# Recognizing a Strand Edge on a Photorhabdus Adhesin

The binder covers a stretch of β-strands and connecting loops on an adhesin from Photorhabdus. This 89-residue minibinder lays its first strand alongside a target strand and rests its first helix on the neighboring surface. All structures and binding outcomes here are computational estimates, and none has been measured.

Target sequence: MDISIESSALTLETDGQLLDNQQGRILSEGATTVTSGQLDNTAGRLQSGGDMTVDTRGHWLANPRNTNPKGGQLLSGGHLTLRTGDINNTGGMIAADGKTTLTSTALNNTQGLDRLNGDTGAWAA

Starting binder: MKIIVELEPSPNAEKGSPRGILNQALNNIPINELAREVRSGAKRLRRRFILPYEGDPGKMVLFTVEASYDEEEDEATVRIVYERLEDAD

Predicted complex (target, then binder):
Amino acid sequence: MDISIESSALTLETDGQLLDNQQGRILSEGATTVTSGQLDNTAGRLQSGGDMTVDTRGHWLANPRNTNPKGGQLLSGGHLTLRTGDINNTGGMIAADGKTTLTSTALNNTQGLDRLNGDTGAWAA
Amino acid sequence: MKIIVELEPSPNAEKGSPRGILNQALNNIPINELAREVRSGAKRLRRRFILPYEGDPGKMVLFTVEASYDEEEDEATVRIVYERLEDAD
Repeated sequence: MDISIESSALTLETDGQLLDNQQGRILSEGATTVTSGQLDNTAGRLQSGGDMTVDTRGHWLANPRNTNPKGGQLLSGGHLTLRTGDINNTGGMIAADGKTTLTSTALNNTQGLDRLNGDTGAWAA
Repeated sequence: MKIIVELEPSPNAEKGSPRGILNQALNNIPINELAREVRSGAKRLRRRFILPYEGDPGKMVLFTVEASYDEEEDEATVRIVYERLEDAD
């Protein structure tokens, strides 16, 4: 699904149903507000030029990669607020130009096999 | 328990493209473990994390992490601040 909006605001409401953006593009030049049930952004692109708020009403958010080399992209040109149940960001990108706030029940954010087999960086207390 | 993650650049960080940097923090900092640590006993903690920067292998990226637990709401907050890039010498 490709949605491109030139105006300032985009509001998506699915009445508690799955928002399926697998391999799709939902793009806005302004603010974006999403209220849904489950949100499947696997290998998809959900992007705003302004602030973004996503509320899955306690349901899961999936933002991973699939067999494609590029994972889901959930990008805000301003602040990003996510209120979800479980989040899967394996191989994906969740980012904002401003502050990101995520409220979730579990975060699954493994970044490939190297991280599964060991530490990829130095940790300092 | 709910986990609240806040990710932002430091006010002193150079303006630019923090997206990859902050996503690197989201994916590499042990957020769930820090949340459980402040819930189980520490109540509050502060740590520094220094990681190889994924955007440039000649650089390291520095994060400051503060975590705290709110007993009334049963919520842990993990605040991650991108501070700066450093040479990997």

Initially, binder I3, V5 and L7 form backbone hydrogen bonds with target S104, L102 and T100, while the helix presents R19, N23 and L26. Each mutant is compared with the working design, the best one so far.

## The first helix and its surroundings

The first mutant combines R to Y at position 19 with F to Y at position 49. In a word, the prediction is neutral. Binder Y19 still lies against target L75 and A95 but gives up arginine's salt bridge to D97 and hydrogen bond to the S76 backbone, suggesting that these polar links are dispensable. Position 49 has no lasting target contact either way.

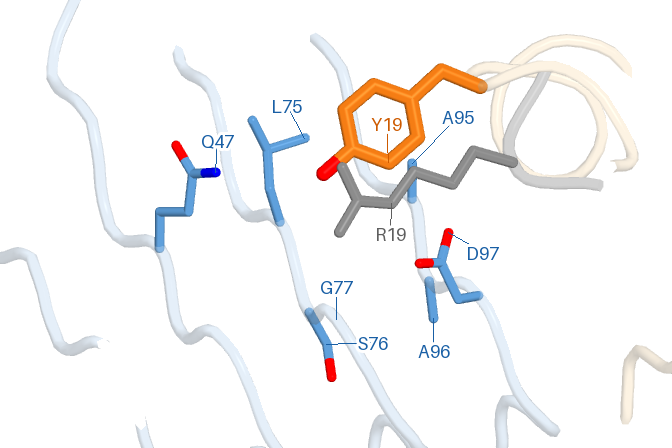
R to Y at position 19 near target L75, S76, A95 and D97, with the old side chain gray, the new one orange and target residues blue. These views use one predicted model apiece and draw its polar contacts as dashes; only those that persist from model to model count as bonds in the text.

Carrying N to K at position 27 and F to Y at position 49, the binder is predicted to be weaker. Asparagine's hydrogen bond to target N89 disappears, and the longer lysine only grazes target N109. The binder shifts, bringing its L22 against the target but breaking its E6 salt bridge to target K99. This rearrangement may underlie the decline.

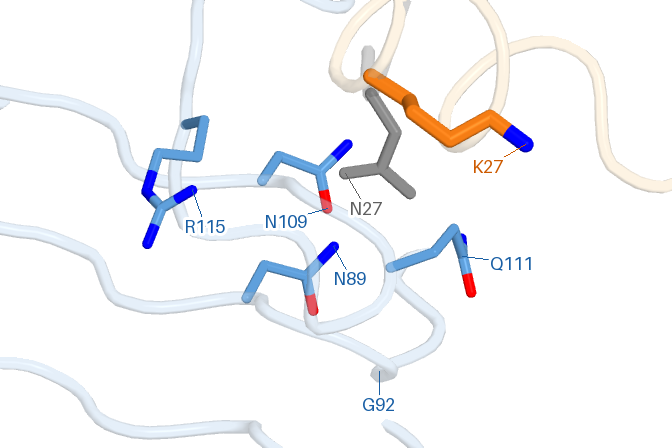
N to K at position 27, with target N89, N109 and R115.

The mutant with P to R at position 18 and F to Y at position 49, modelled with the target, appears stronger and becomes the working design. Binder R18 only brushes target D97, and Y49 skims target L113 and N117. Arginine may suit the nearby acidic group, but such faint contacts do not explain the gain.

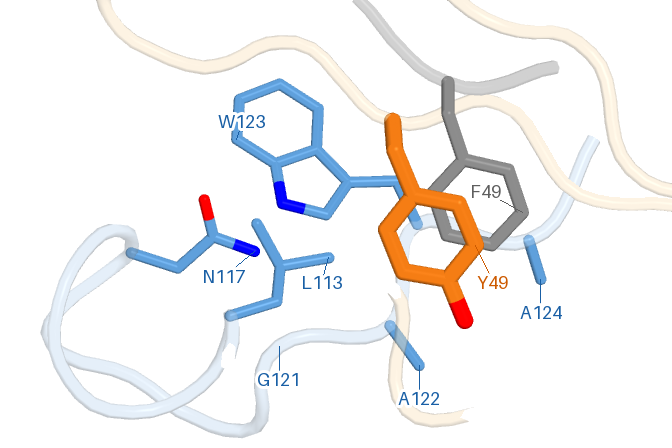
F to Y at position 49, with target L113, N117 and W123.

For E to K at position 6, L to E at position 26 and Y to Q at position 49 together, the predicted verdict is far worse. No reliable bound arrangement emerges. Previously, binder E6 paired with target K99, and L26 nestled against target I94, L102 and L107. Placing like charges together, or a carboxylate in a hydrophobic patch, could each be costly.

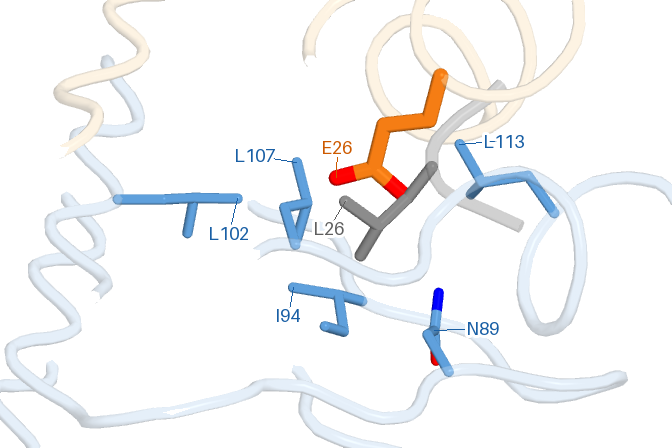
L to E at position 26, with target I94, L102 and L107.

With R to Y at position 19, G to Q at position 20 and A to F at position 35, the binder is expected to be stronger, and all three mutations are kept. Binder Y19 now spreads across target L75, S76, A95, A96 and D97 and hydrogen-bonds to the backbone of S76 and G77. Binder I3 gains contacts, while N23 loses hydrogen bonds. Q20 and F35 make no persistent contact, though replacing glycine may steady the helix. Since tyrosine brought no gain earlier, credit belongs to the combination.

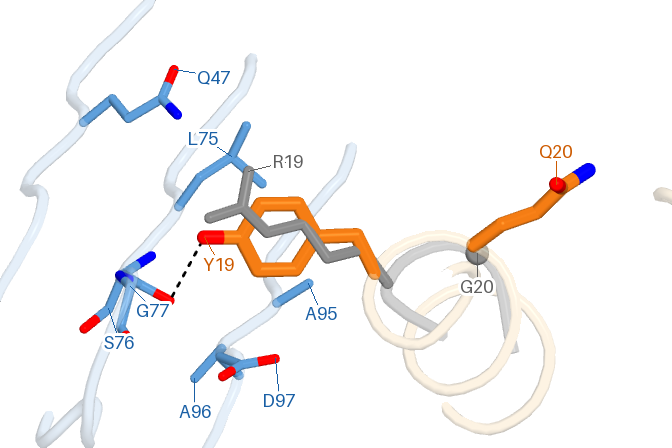
R to Y at position 19 and G to Q at position 20, with target L75, S76, G77 and A95.

## The paired strand and the helix beside it

Modelled with E to M at position 6, K to E at position 15 and Y to R at position 49, the binder seems unchanged in strength. Methionine gives up the salt bridge to target K99 and touches that strand only lightly. Positions 15 and 49 remain free of stable contacts, while binder R47 reaches target W123. The salt bridge appears expendable here.

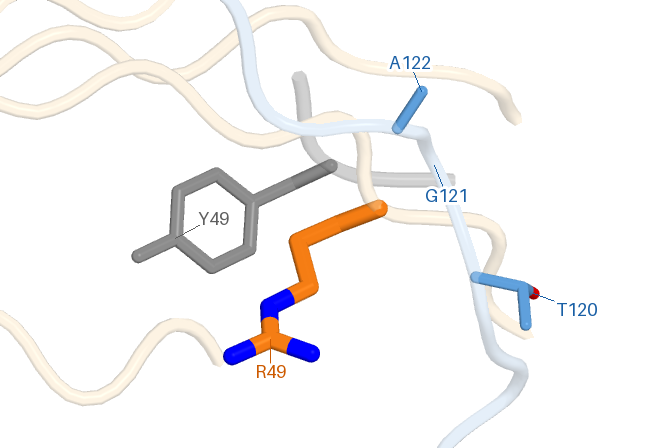
Y to R at position 49, with target T120, G121 and A122.

Taken together, I to V at position 4, E to Y at position 6 and L to N at position 26 are predicted to be much worse. The model finds no dependable complex. Binder I4 had only marginal contacts, whereas L26 rested on target I94. A polar replacement for that leucine is again a suspect, although it is not tested alone.

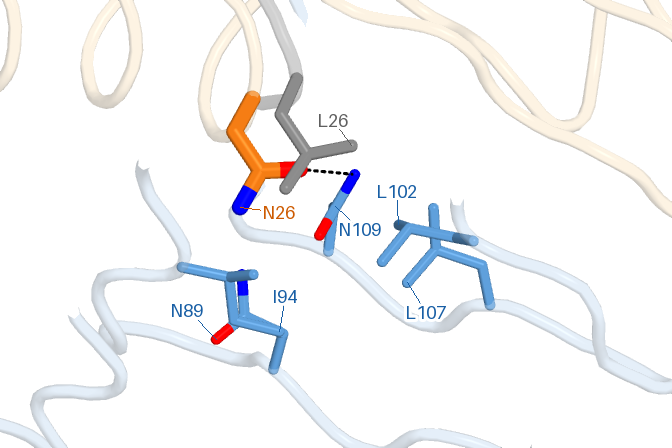
L to N at position 26, with target I94, L102 and L107.

Bearing E to L at position 6 and E to D at position 8, the binder is computed to be weaker. Binder L6 leaves target K99 for T101, while the shorter D8 still touches K99. Losing the salt bridge was tolerated before, so trimming the neighboring acid as well may matter.

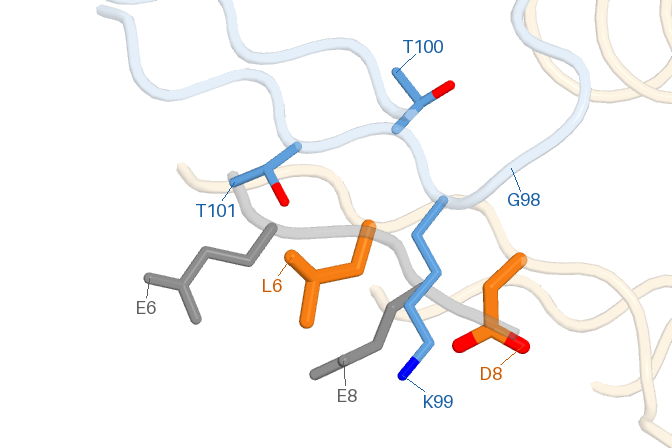
E to L at position 6 and E to D at position 8, with target K99 and T101.

The mutant restoring R to P at position 18 and Y to R at position 19 looks equivalent in the model. Binder R19 regains its salt bridge to target D97 and covers L75, M93, A95 and A96, while P18 makes only glancing contact. Arginine and tyrosine both offer a broad surface and hydrogen-bond donors, which may explain why either fits.

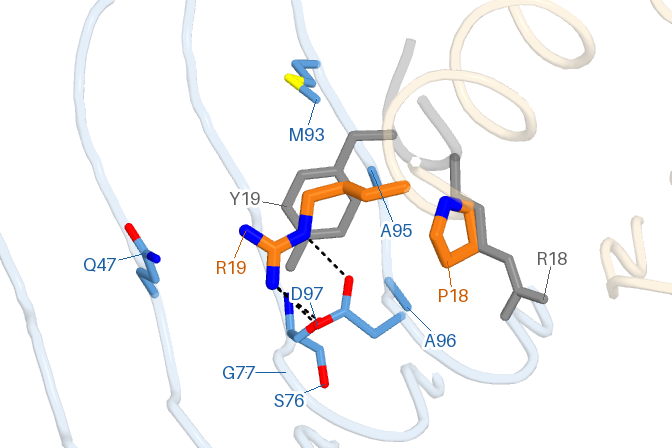
Y to R at position 19 and R to P at position 18, with target S76, A95 and D97.

E to H at position 6, alone, is best summed up as neutral in prediction. Histidine trades the salt bridge with target K99 for a hydrogen bond and close contact with target T101. This position evidently has alternative partners.

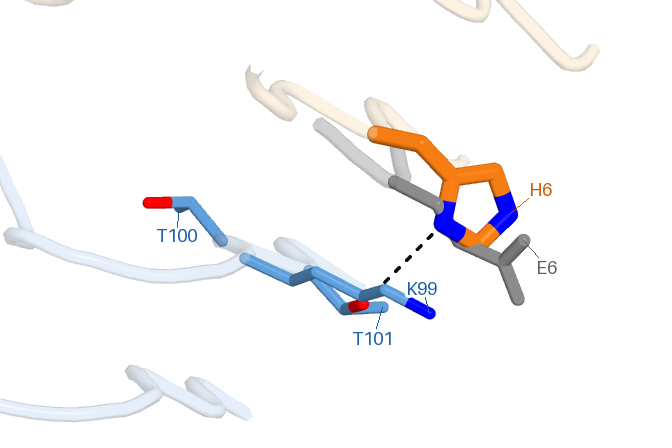
E to H at position 6, with target K99, T100 and T101.

## The outer loop, second strand and helix end

With P to F at position 30 and L to W at position 51, the binder is expected to be weaker. Binder F30 newly meets target D114 and L116, while W51 finds no steady partner. Binder Y19 loses its contact with target S76 and its bond to G77. The added bulk may disturb the helix's seating.

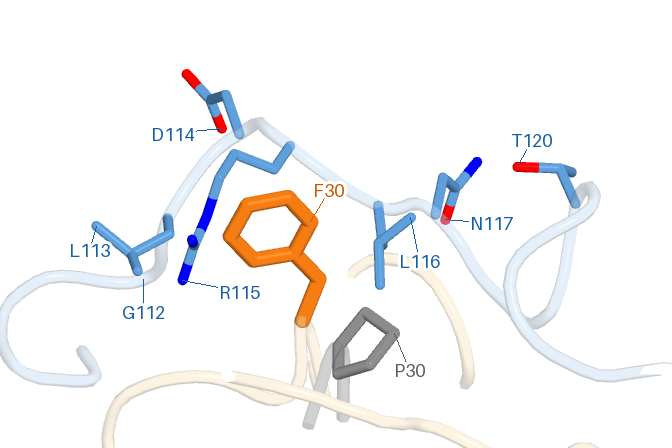
P to F at position 30, with target D114, R115 and L116.

The mutant pairing L to H at position 26 with Y to I at position 49 appears far weaker when modelled. Binder H26 keeps leucine's contact with target I94 and its backbone bond to N109, and I49 reaches target W123. Binder Y19 again loosens at target S76 and G77. These changes hardly explain so large a decline, but sheltering a polar ring from water could be costly.

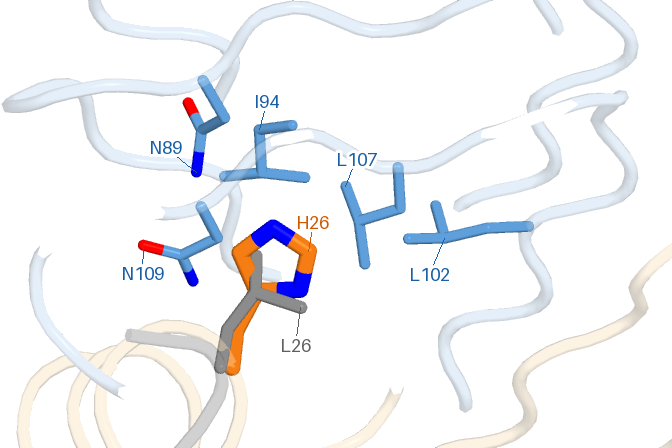
L to H at position 26, with target I94, L107 and N109.

For I to Y at position 50, the one-word prediction is better, and this mutant becomes the working design. Isoleucine had no lasting target contact, and tyrosine merely skims target W123. The binder shifts, however, and its P9 settles against target G98. This single mutation may help indirectly, by changing how the binder sits.

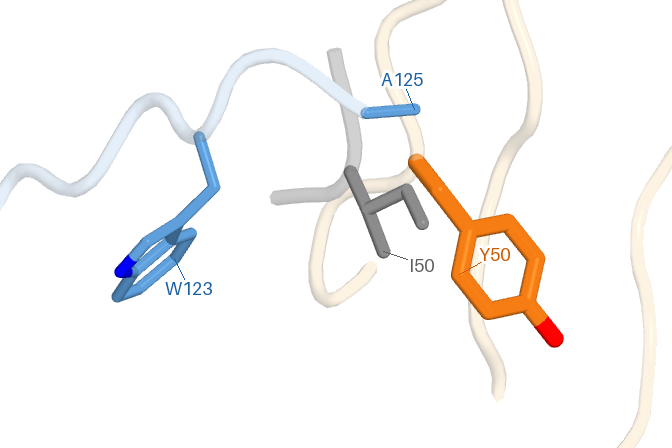
I to Y at position 50, with target W123 and A125.

Carrying N to T at position 27, the binder is predicted to hold about as well. Asparagine by now has only faint contacts, and T27 forms a backbone hydrogen bond with target G112. A small polar residue seems sufficient here.

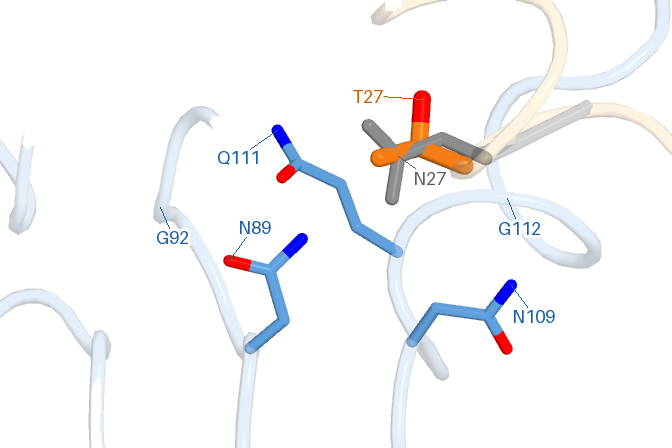
N to T at position 27, with target N89, N109 and G112.

## Side chains along the strand edge

Modelled with E to Q at position 6 and L to M at position 26, the binder seems neither stronger nor weaker. Binder Q6 stays against target K99 without a salt bridge. M26 retains the backbone bond to target N109 and leans on L102, plausibly because it preserves leucine's nonpolar character.

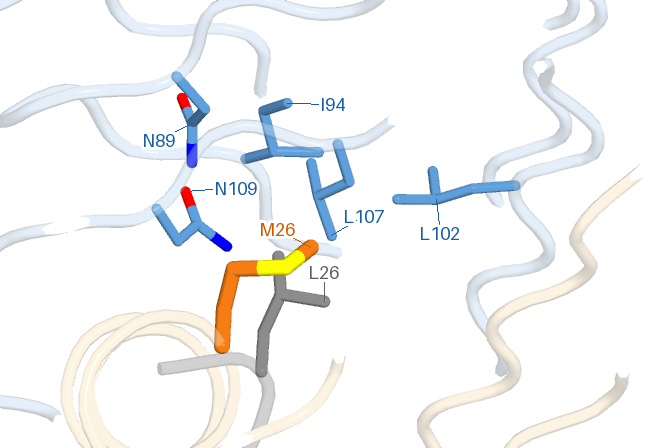
L to M at position 26, with target I94, L102 and N109.

The computed verdict on I to H at position 4 with L to Q at position 7 is far worse. Binder H4 gains a hydrogen bond to target T103, and Q7 keeps the backbone pairing with target T100, but binder E6 and E8 both lose target K99. Replacing two hydrophobic residues may unsettle the strand despite the added hydrogen bonds.

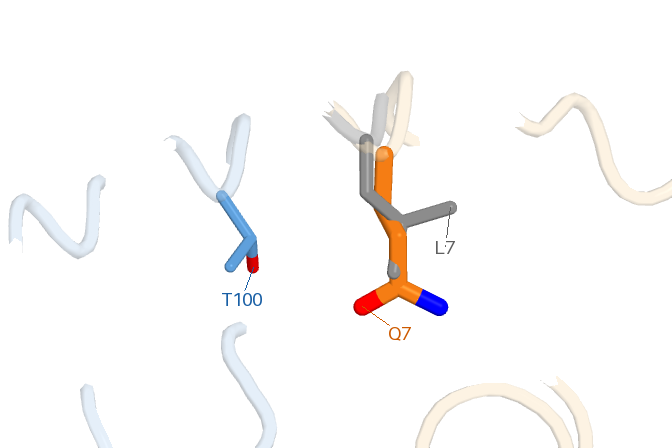
L to Q at position 7, with target T100.

## What the surface asks of a binder

The best design overall, predicted to bind far better than the start and with a confidently modelled interface, carries R18, Y19, Q20, F35, Y49 and Y50.

Final binder: MKIIVELEPSPNAEKGSRYQILNQALNNIPINELFREVRSGAKRLRRRYYLPYEGDPGKMVLFTVEASYDEEEDEATVRIVYERLEDAD

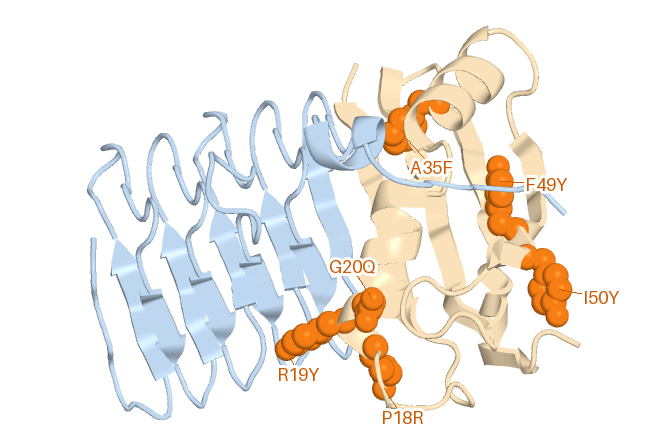
The final complex, with the target pale blue, the binder pale orange and side chains that differ from the start as orange spheres.

The predictions favor backbone pairing of binder positions 3, 5 and 7 with target S104, L102 and T100, with hydrophobic side chains retained along that strand. On the helix, they favor a large hydrogen-bonding residue, tyrosine or arginine, at position 19 over target L75 and A95. Position 26 suits leucine or methionine, its backbone bonded to target N109. Binder position 6 accepts several side chains, position 27 suits asparagine or threonine, and tyrosine at position 50 helps despite little direct contact.

The predictions argue most consistently against polar or charged residues at position 26. They also disfavor polar replacements at 4 and 7, lysine at 27, leucine at 6 with aspartate at 8, and added bulk at 30 and 51, although each warning comes from mutations made in combination.